# Nanobody design against a Parcubacteria ATP synthase delta/epsilon domain

The target is a Parcubacteria group protein containing the N-terminal domain of the ATP synthase F1 delta/epsilon subunit. Its site includes strand residues Arg13 and Val14, the polar residues Ser40, Thr42, Glu49, Asp51 and Arg70, and a largely hydrophobic loop from Leu53 to His56.

Target sequence: MNTEKTTVTTTGRVIVGRVPDLKVVVRDREGVLYEGVAQSVTSYNTTGEFDILPLHANFISIITGKIIIRSEGISARTIQLQTGILKVSENTVEVYLGILR

The binder is a 119-residue nanobody, starting from: QVKLQESGGGLVQPGESLTLSCAVSVRISDFRSVGWYRQAPGKQREMVASINSGGNTEYLDSVKGRFTVSRDNTKNTVKLQMNSLKPEDTAIYYCNAFTYEGDDAVHYWGQGTQVTVSS

Computed backbone of the complex, before any changes:
Amino acid sequence: MNTEKTTVTTTGRVIVGRVPDLKVVVRDREGVLYEGVAQSVTSYNTTGEFDILPLHANFISIITGKIIIRSEGISARTIQLQTGILKVSENTVEVYLGILR
Amino acid sequence: QVKLQESGGGLVQPGESLTLSCAVSVRISDFRSVGWYRQAPGKQREMVASINSGGNTEYLDSVKGRFTVSRDNTKNTVKLQMNSLKPEDTAIYYCNAFTYEGDDAVHYWGQGTQVTVSS
Repeated sequence: MNTEKTTVTTTGRVIVGRVPDLKVVVRDREGVLYEGVAQSVTSYNTTGEFDILPLHANFISIITGKIIIRSEGISARTIQLQTGILKVSENTVEVYLGILR
Repeated sequence: QVKLQESGGGLVQPGESLTLSCAVSVRISDFRSVGWYRQAPGKQREMVASINSGGNTEYLDSVKGRFTVSRDNTKNTVKLQMNSLKPEDTAIYYCNAFTYEGDDAVHYWGQGTQVTVSS
């Protein structure tokens, strides 16, 4: 939850309350491959590379290649895939990995 | 030192247009994305529009078809064209730039510019 009384500063690098982390769930036909929180999720669609950040607008896309999950304080996690569906809503990223194993 | 300076906010009537501009003190091509967020009183901040380094744009559903984000890499500016403004668009609009610094996701924010659409 952002603080309700946080003031925007003029320094250009403004931490106006802490934004919540993304919630991320990656699953395939057999179950959950990843569940956790992240600062960003990177993947790829027909328009190219894209990032999902906290408080992202609603979004749905077919994705390919890989998913890169970045969390504060740890190394990025990469999950390879051929085809999947990525959906963003309510600060949550849900990924349904492709049918190929 | 990264600075973002918004301009172009103001008071308008429903149906009118505004253009917000954000001057960025460093090359905007160095960021993975730039864009605009807004926050109305008593509400959570929300992404309005973004444009990434490849030129791809994303929009909040309620502004699609009315708002257009663009950038000018040579002038280091990010713009938000807001057409057909509605009272529900009333908010402080913040310029945002995002990149990775090492493994960290880093956001830079402007101070915000007020947009008020009278009812």

Every structure and outcome here is computed rather than measured. Numbering is sequential along each chain, not by an antibody scheme. All substitutions are in the binder, and each round modifies the running best.

## Round 1: Tyr100Lys and Ala105Ser

These CDR3 substitutions bring a large predicted loss. Tyr100 hydrogen bonds to target Ser40, Thr42, Asp51 and Arg70, while Ala105 only grazes target Gln39. The variant cannot be placed reliably. Losing the tyrosine is the likelier cause, though the changes are not separated. The starting design stays.

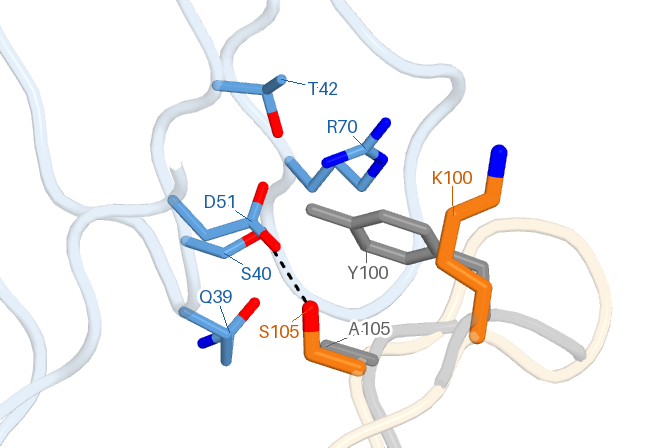
Tyr100Lys and Ala105Ser near target Gln39, Ser40, Thr42, Asp51 and Arg70, with old side chains gray, new ones orange and target residues blue. Here and below, any dashes link polar atoms that lie close in one sampled model; only those that persist from model to model count as bonds in the text.

## Round 2: Asn56Gly

Asn56Gly is expected to hurt and is dropped. In CDR2, Asn56 rests against target Thr47 and hydrogen bonds to its backbone. Glycine has no side chain to do either, which may explain why the binding mode becomes uncertain.

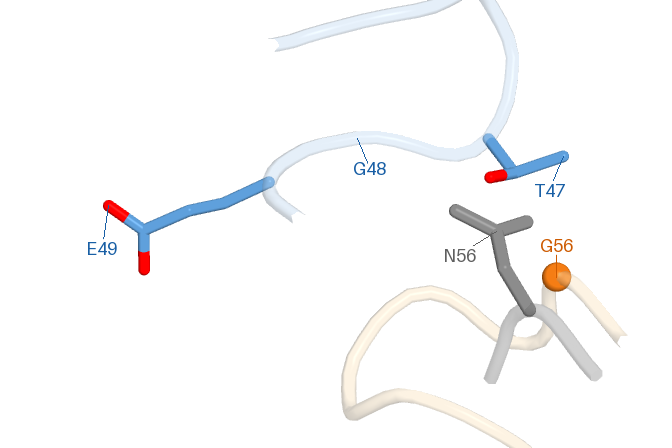
Asn56Gly beside target Thr47, Gly48 and Glu49.

## Round 3: Ser33Gly

Ser33Gly gives a predicted gain and becomes the running best. In CDR1, serine only brushes target Leu53, and glycine has no consistent partner. Elsewhere, binder Asp103 gains packing and a hydrogen bond to the backbone of target Ala76. The benefit may be indirect, since local contacts do not explain it.

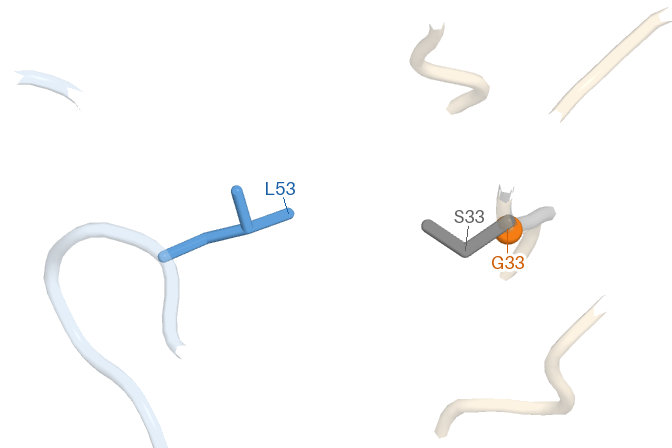
Ser33Gly beside target Leu53.

## Round 4: Phe98Lys and Asp104His

This CDR3 pair is expected to hurt badly and is discarded. Phe98 lies against target Asp51 and Leu53, whereas Asp104 skims target Gln39 and Ser71 to Gly73. No dependable pose emerges. Lysine probably covers the leucine poorly, but histidine may share the blame.

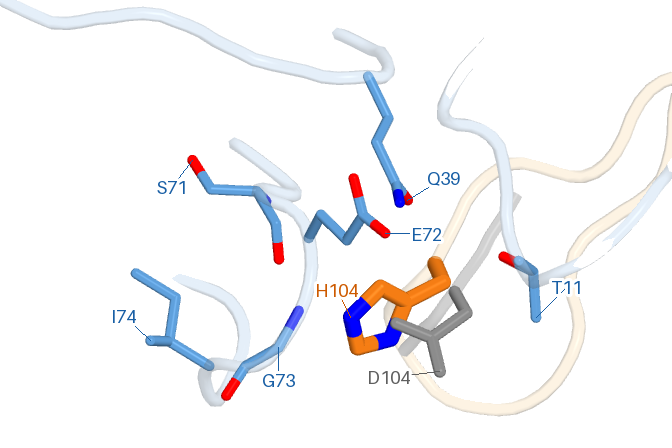
Asp104His, laid onto the earlier pose, near target Gln39, Ser71, Glu72 and Gly73.

## Round 5: Ala105Pro and His107Trp

The result is a large predicted gain, and both CDR3 substitutions carry forward. His107 packs only against target Leu53. Trp107 covers target Val14, Val16, Leu53, Pro54 and Leu55, and its backbone pairs with that of Val14. Position 105 trades a backbone hydrogen bond to target Gln39 for one to Val16, with proline touching both.

The pose shifts, binder Glu101 forms a salt bridge with target Arg13, and the target Ala76 contacts disappear. Burying the broad indole against hydrophobic residues plausibly helps, although this round cannot divide the credit.

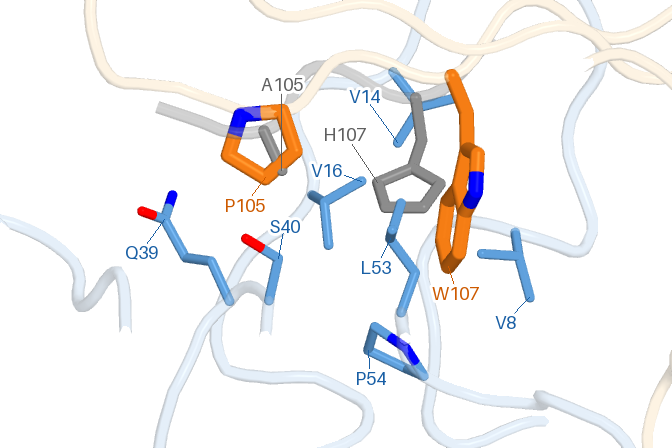
His107Trp and Ala105Pro among target Val14, Val16, Gln39, Leu53 and Pro54.

## Round 6: Arg32His and Tyr108Asp

A large predicted loss rules this pair out. Arg32 in CDR1 forms salt bridges with target Glu49 and Asp51, and Tyr108 in CDR3 lies against target Arg13. Neither replacement holds a contact. Histidine, shorter and mostly neutral, seems a poor partner for the acids, though either change could be responsible.

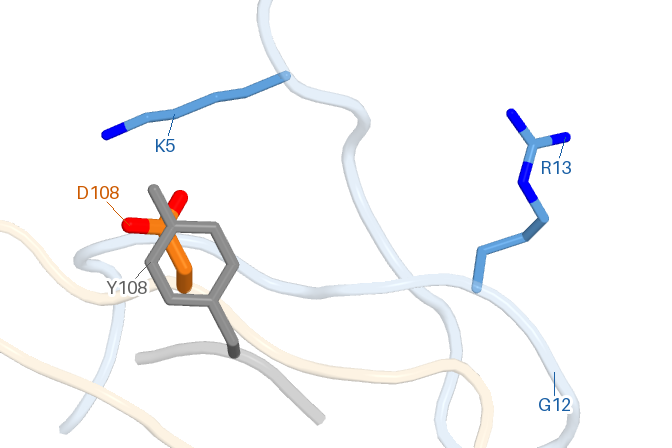
Tyr108Asp near target Lys5, Gly12 and Arg13.

## Round 7: Asp104Glu and Tyr108Lys

Together these are expected to hurt substantially, so neither is kept. Asp104 at this stage touches target Ile15 and hydrogen bonds to Gln39. Glutamate keeps neither contact, and lysine loses the tyrosine's packing on target Arg13. The binder moves, breaking its Glu101 salt bridge. Charge repulsion between Lys108 and target Arg13 may contribute.

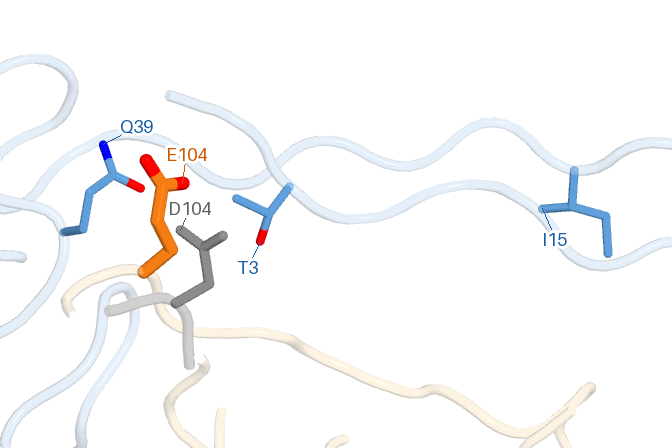
Asp104Glu near target Thr3, Ile15 and Gln39.

## Round 8: Trp107Met

Trp107Met produces a predicted loss, and tryptophan stays. Methionine retains the backbone bond to target Val14 and packing on Val16 and Leu53, but no longer covers Val14, Pro54 or Leu55. This single change suggests that the patch rewards a broad side chain as well as a hydrophobic one.

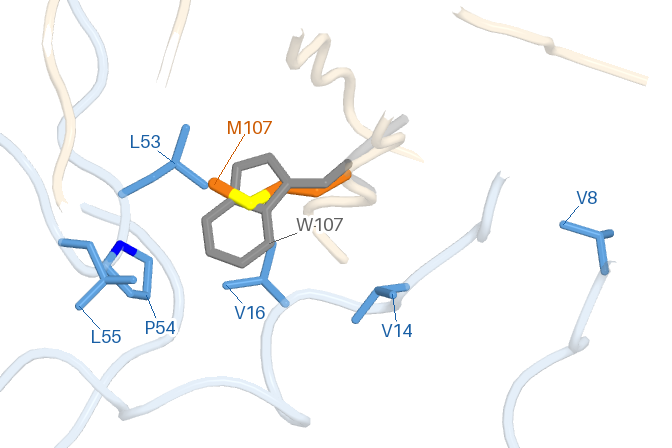
Trp107Met among target Val14, Val16, Leu53, Pro54 and Leu55.

## Round 9: Asn52Gly and Glu58Phe

These CDR2 substitutions are expected to help and join the running best. Glu58 packs only against target Phe59, whereas phenylalanine also reaches target Phe50 and His56. Asn52 by now only grazes target Glu49 and Phe50. Glycine makes no lasting contact, but neighboring binder Ser53 and Gly54 gain hydrogen bonds to target Glu49. Aromatic packing and a closer loop fit could both contribute.

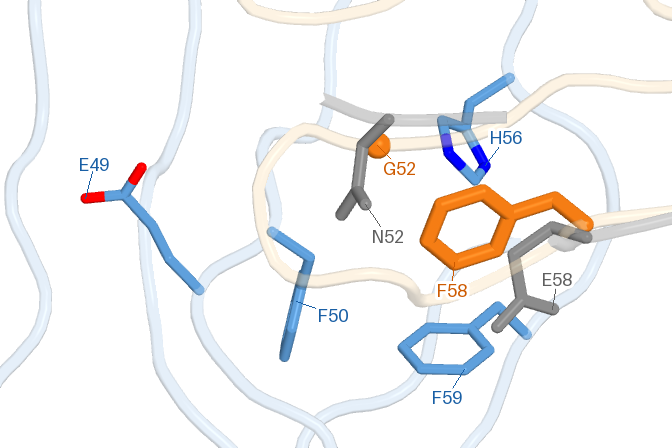
Glu58Phe and Asn52Gly near target Glu49, Phe50, His56 and Phe59.

## Round 10: Asn56Arg and Trp107Lys

The pair is expected to hurt considerably and is set aside. Arginine keeps Asn56's current hydrogen bond to target Asn45 and adds one to Thr47, but packs on target Phe59 instead of Thr47 and Phe50. Of tryptophan's partners, lysine retains only target Leu53, and the pose changes. A charge probably suits that hydrophobic patch badly.

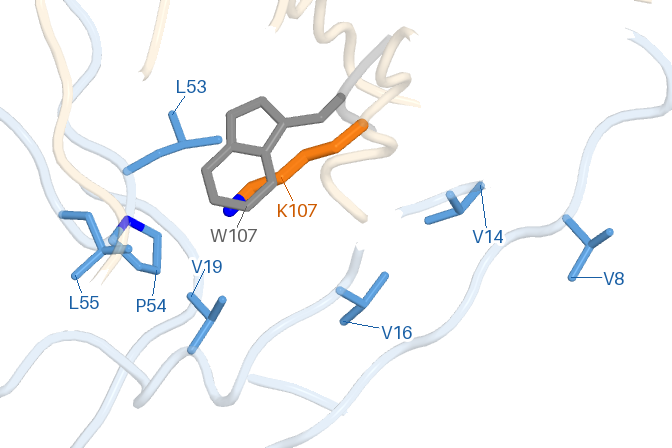
Trp107Lys among target Val8, Val14, Val16, Leu53 and Pro54.

## Round 11: Asp104Pro and Tyr108Arg

Here the outcome is a large predicted loss, leaving the running best unchanged. Asp104 now only skims target Ile15 and Gln39, and proline instead meets target Glu72 as the binder shifts. Arg108 loses contact with target Arg13. Tyr108 replacements keep accompanying losses, which hints that its ring matters, but none is tested alone.

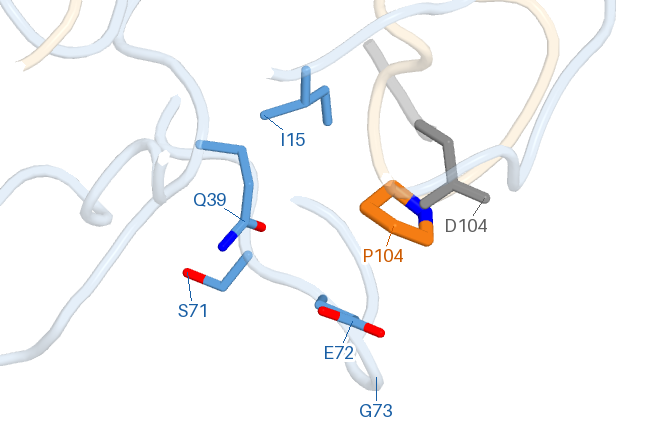
Asp104Pro near target Ile15, Gln39 and Glu72.

## Round 12: Asp104Asn

Asp104Asn is expected to make little difference and is not adopted. Aspartate's marginal contacts with target Ile15 and Gln39 give way to no steady contact. The charge appears dispensable, although this conservative change does not clear the earlier replacements at 104.

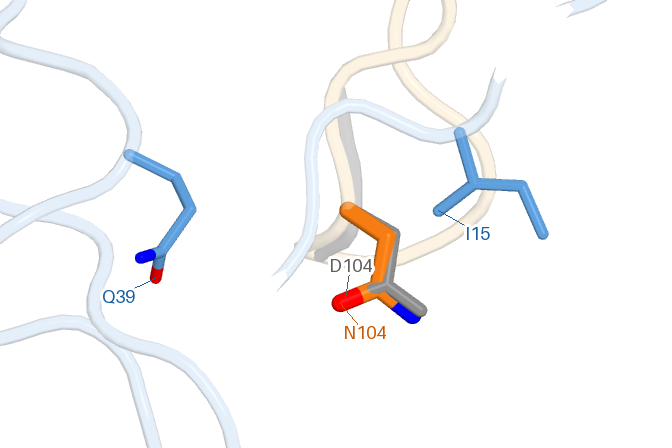
Asp104Asn near target Ile15 and Gln39.

## Round 13: Tyr100Arg and Trp107Phe

A predicted loss follows, and both are dropped. Arg100 loses the tyrosine's hydrogen bonds and puts its positive charge beside target Arg70. In a shifted pose, Phe107 touches target Gln39, Leu53 and Pro54 but leaves Val8, Val14 and Val16. Both repulsion and reduced hydrophobic coverage are plausible causes.

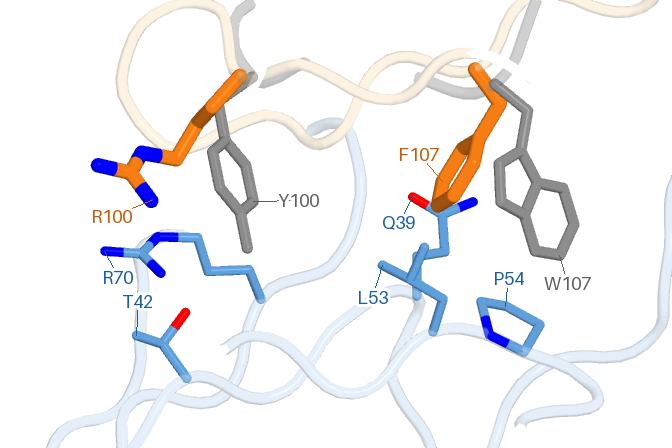
Trp107Phe and Tyr100Arg near target Gln39, Thr42, Leu53, Pro54 and Arg70, with the old binder laid onto the new pose.

## Round 14: Pro105Tyr

Pro105Tyr leaves predicted binding about level, so proline remains. Tyrosine gives up proline's contacts with target Val16, keeps Gln39 and reaches Lys5, Leu53 and Pro54. The binder shifts and loses its Glu101 salt bridge. New packing may offset those losses, suggesting that proline is not essential.

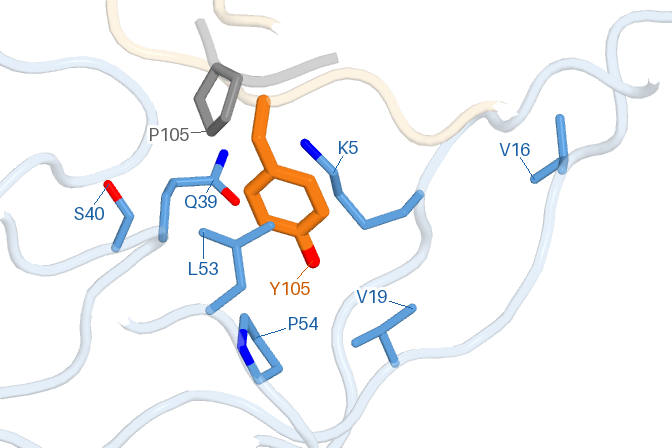
Pro105Tyr near target Lys5, Val16, Gln39, Leu53 and Pro54.

## Round 15: Phe58Ile and Tyr100Phe

This combination is expected to hurt and is not retained. Isoleucine keeps target His56 and Phe59 but loses Phe50. Phe100 still lies against target Ser40 and Arg70, yet without a hydroxyl it loses the tyrosine's hydrogen bonds. Binder Gly54 and Asn56 also lose hydrogen bonds, so the cost cannot be assigned to one substitution.

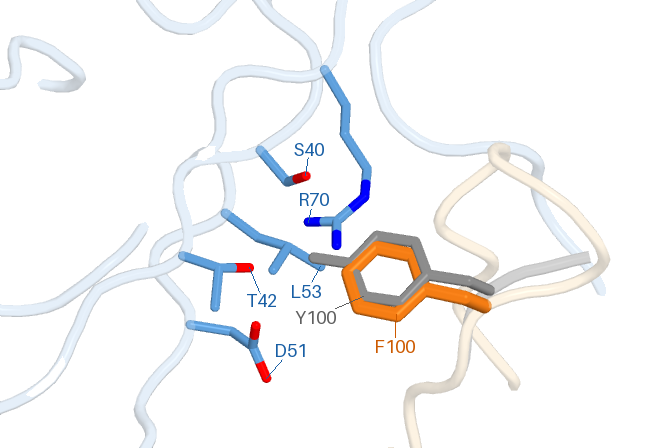
Tyr100Phe among target Ser40, Thr42, Asp51, Leu53 and Arg70.

## Round 16: Asn56Gly and Trp107Asp

These yield a large predicted loss and are discarded. Asn56 contacts target Asn45, Thr47 and Phe50, and Trp107 covers the hydrophobic patch. Without them, the complex has no trustworthy arrangement. Asn56Gly is already unfavorable alone in round 2, and burying aspartate probably adds to the cost.

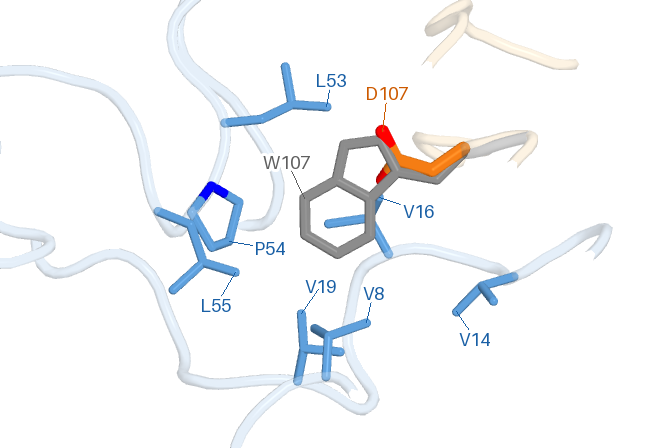
Trp107Asp, laid onto the earlier pose, among target Val8, Val14, Val16, Leu53 and Pro54.

## Round 17: Glu101Gly and Trp107Asp

The pair is expected to hurt severely, and the running best stands. Glycine removes the side chain that bridges to target Arg13, while aspartate puts a small charged group in place of the indole. The pose is again unresolved. The tryptophan is the likelier loss, given round 8, but Glu101's share is unknown.

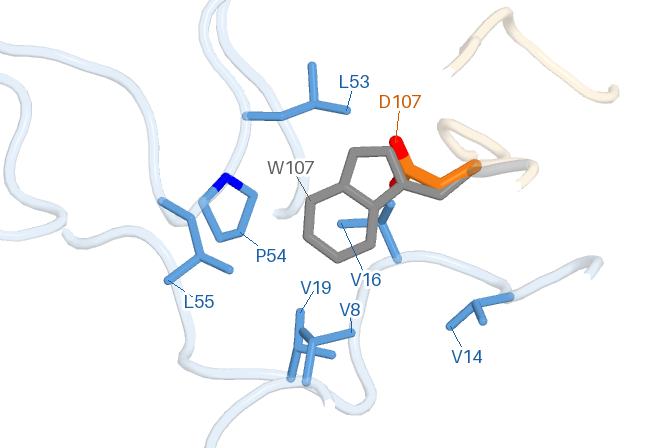
Trp107Asp, overlaid on the earlier pose, near target Val14, Val16, Leu53 and Leu55.

## The final design

The best design overall comes from round 9 and carries Ser33Gly, Asn52Gly, Glu58Phe, Ala105Pro and His107Trp. It is a large predicted gain over the start, with a confidently modelled interface.

Final sequence: QVKLQESGGGLVQPGESLTLSCAVSVRISDFRGVGWYRQAPGKQREMVASIGSGGNTFYLDSVKGRFTVSRDNTKNTVKLQMNSLKPEDTAIYYCNAFTYEGDDPVWYWGQGTQVTVSS

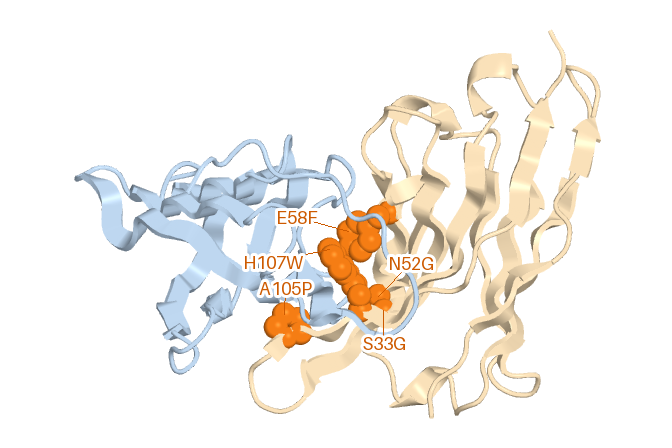
The final complex, with the target pale blue, the binder pale orange and side chains that differ from the start as orange spheres.

## What this target wants

The predictions favor a broad aromatic at binder position 107, with tryptophan covering target Val8, Val14, Val16, Leu53 and Pro54 and pairing with the Val14 backbone. Asn56 is also supported by a single substitution, offering a polar side chain to target Asn45 and Thr47, and glycine is preferred over serine at 33.

Evidence from paired changes favors Tyr100 for its ring and hydroxyl in the target's polar cluster, and Arg32 opposite target Glu49 and Asp51. It also favors binder Phe58, introduced with Gly52, against the target's aromatics, Phe98 against target Leu53, and Tyr108 against target Arg13. Binder positions 104 and 105 tolerate asparagine and tyrosine, respectively.

The predictions argue against smaller or charged residues at 107, removing the side chain at 56, and replacing the aromatics at 98, 100 or 108 with charges, particularly positive ones beside the target's arginines.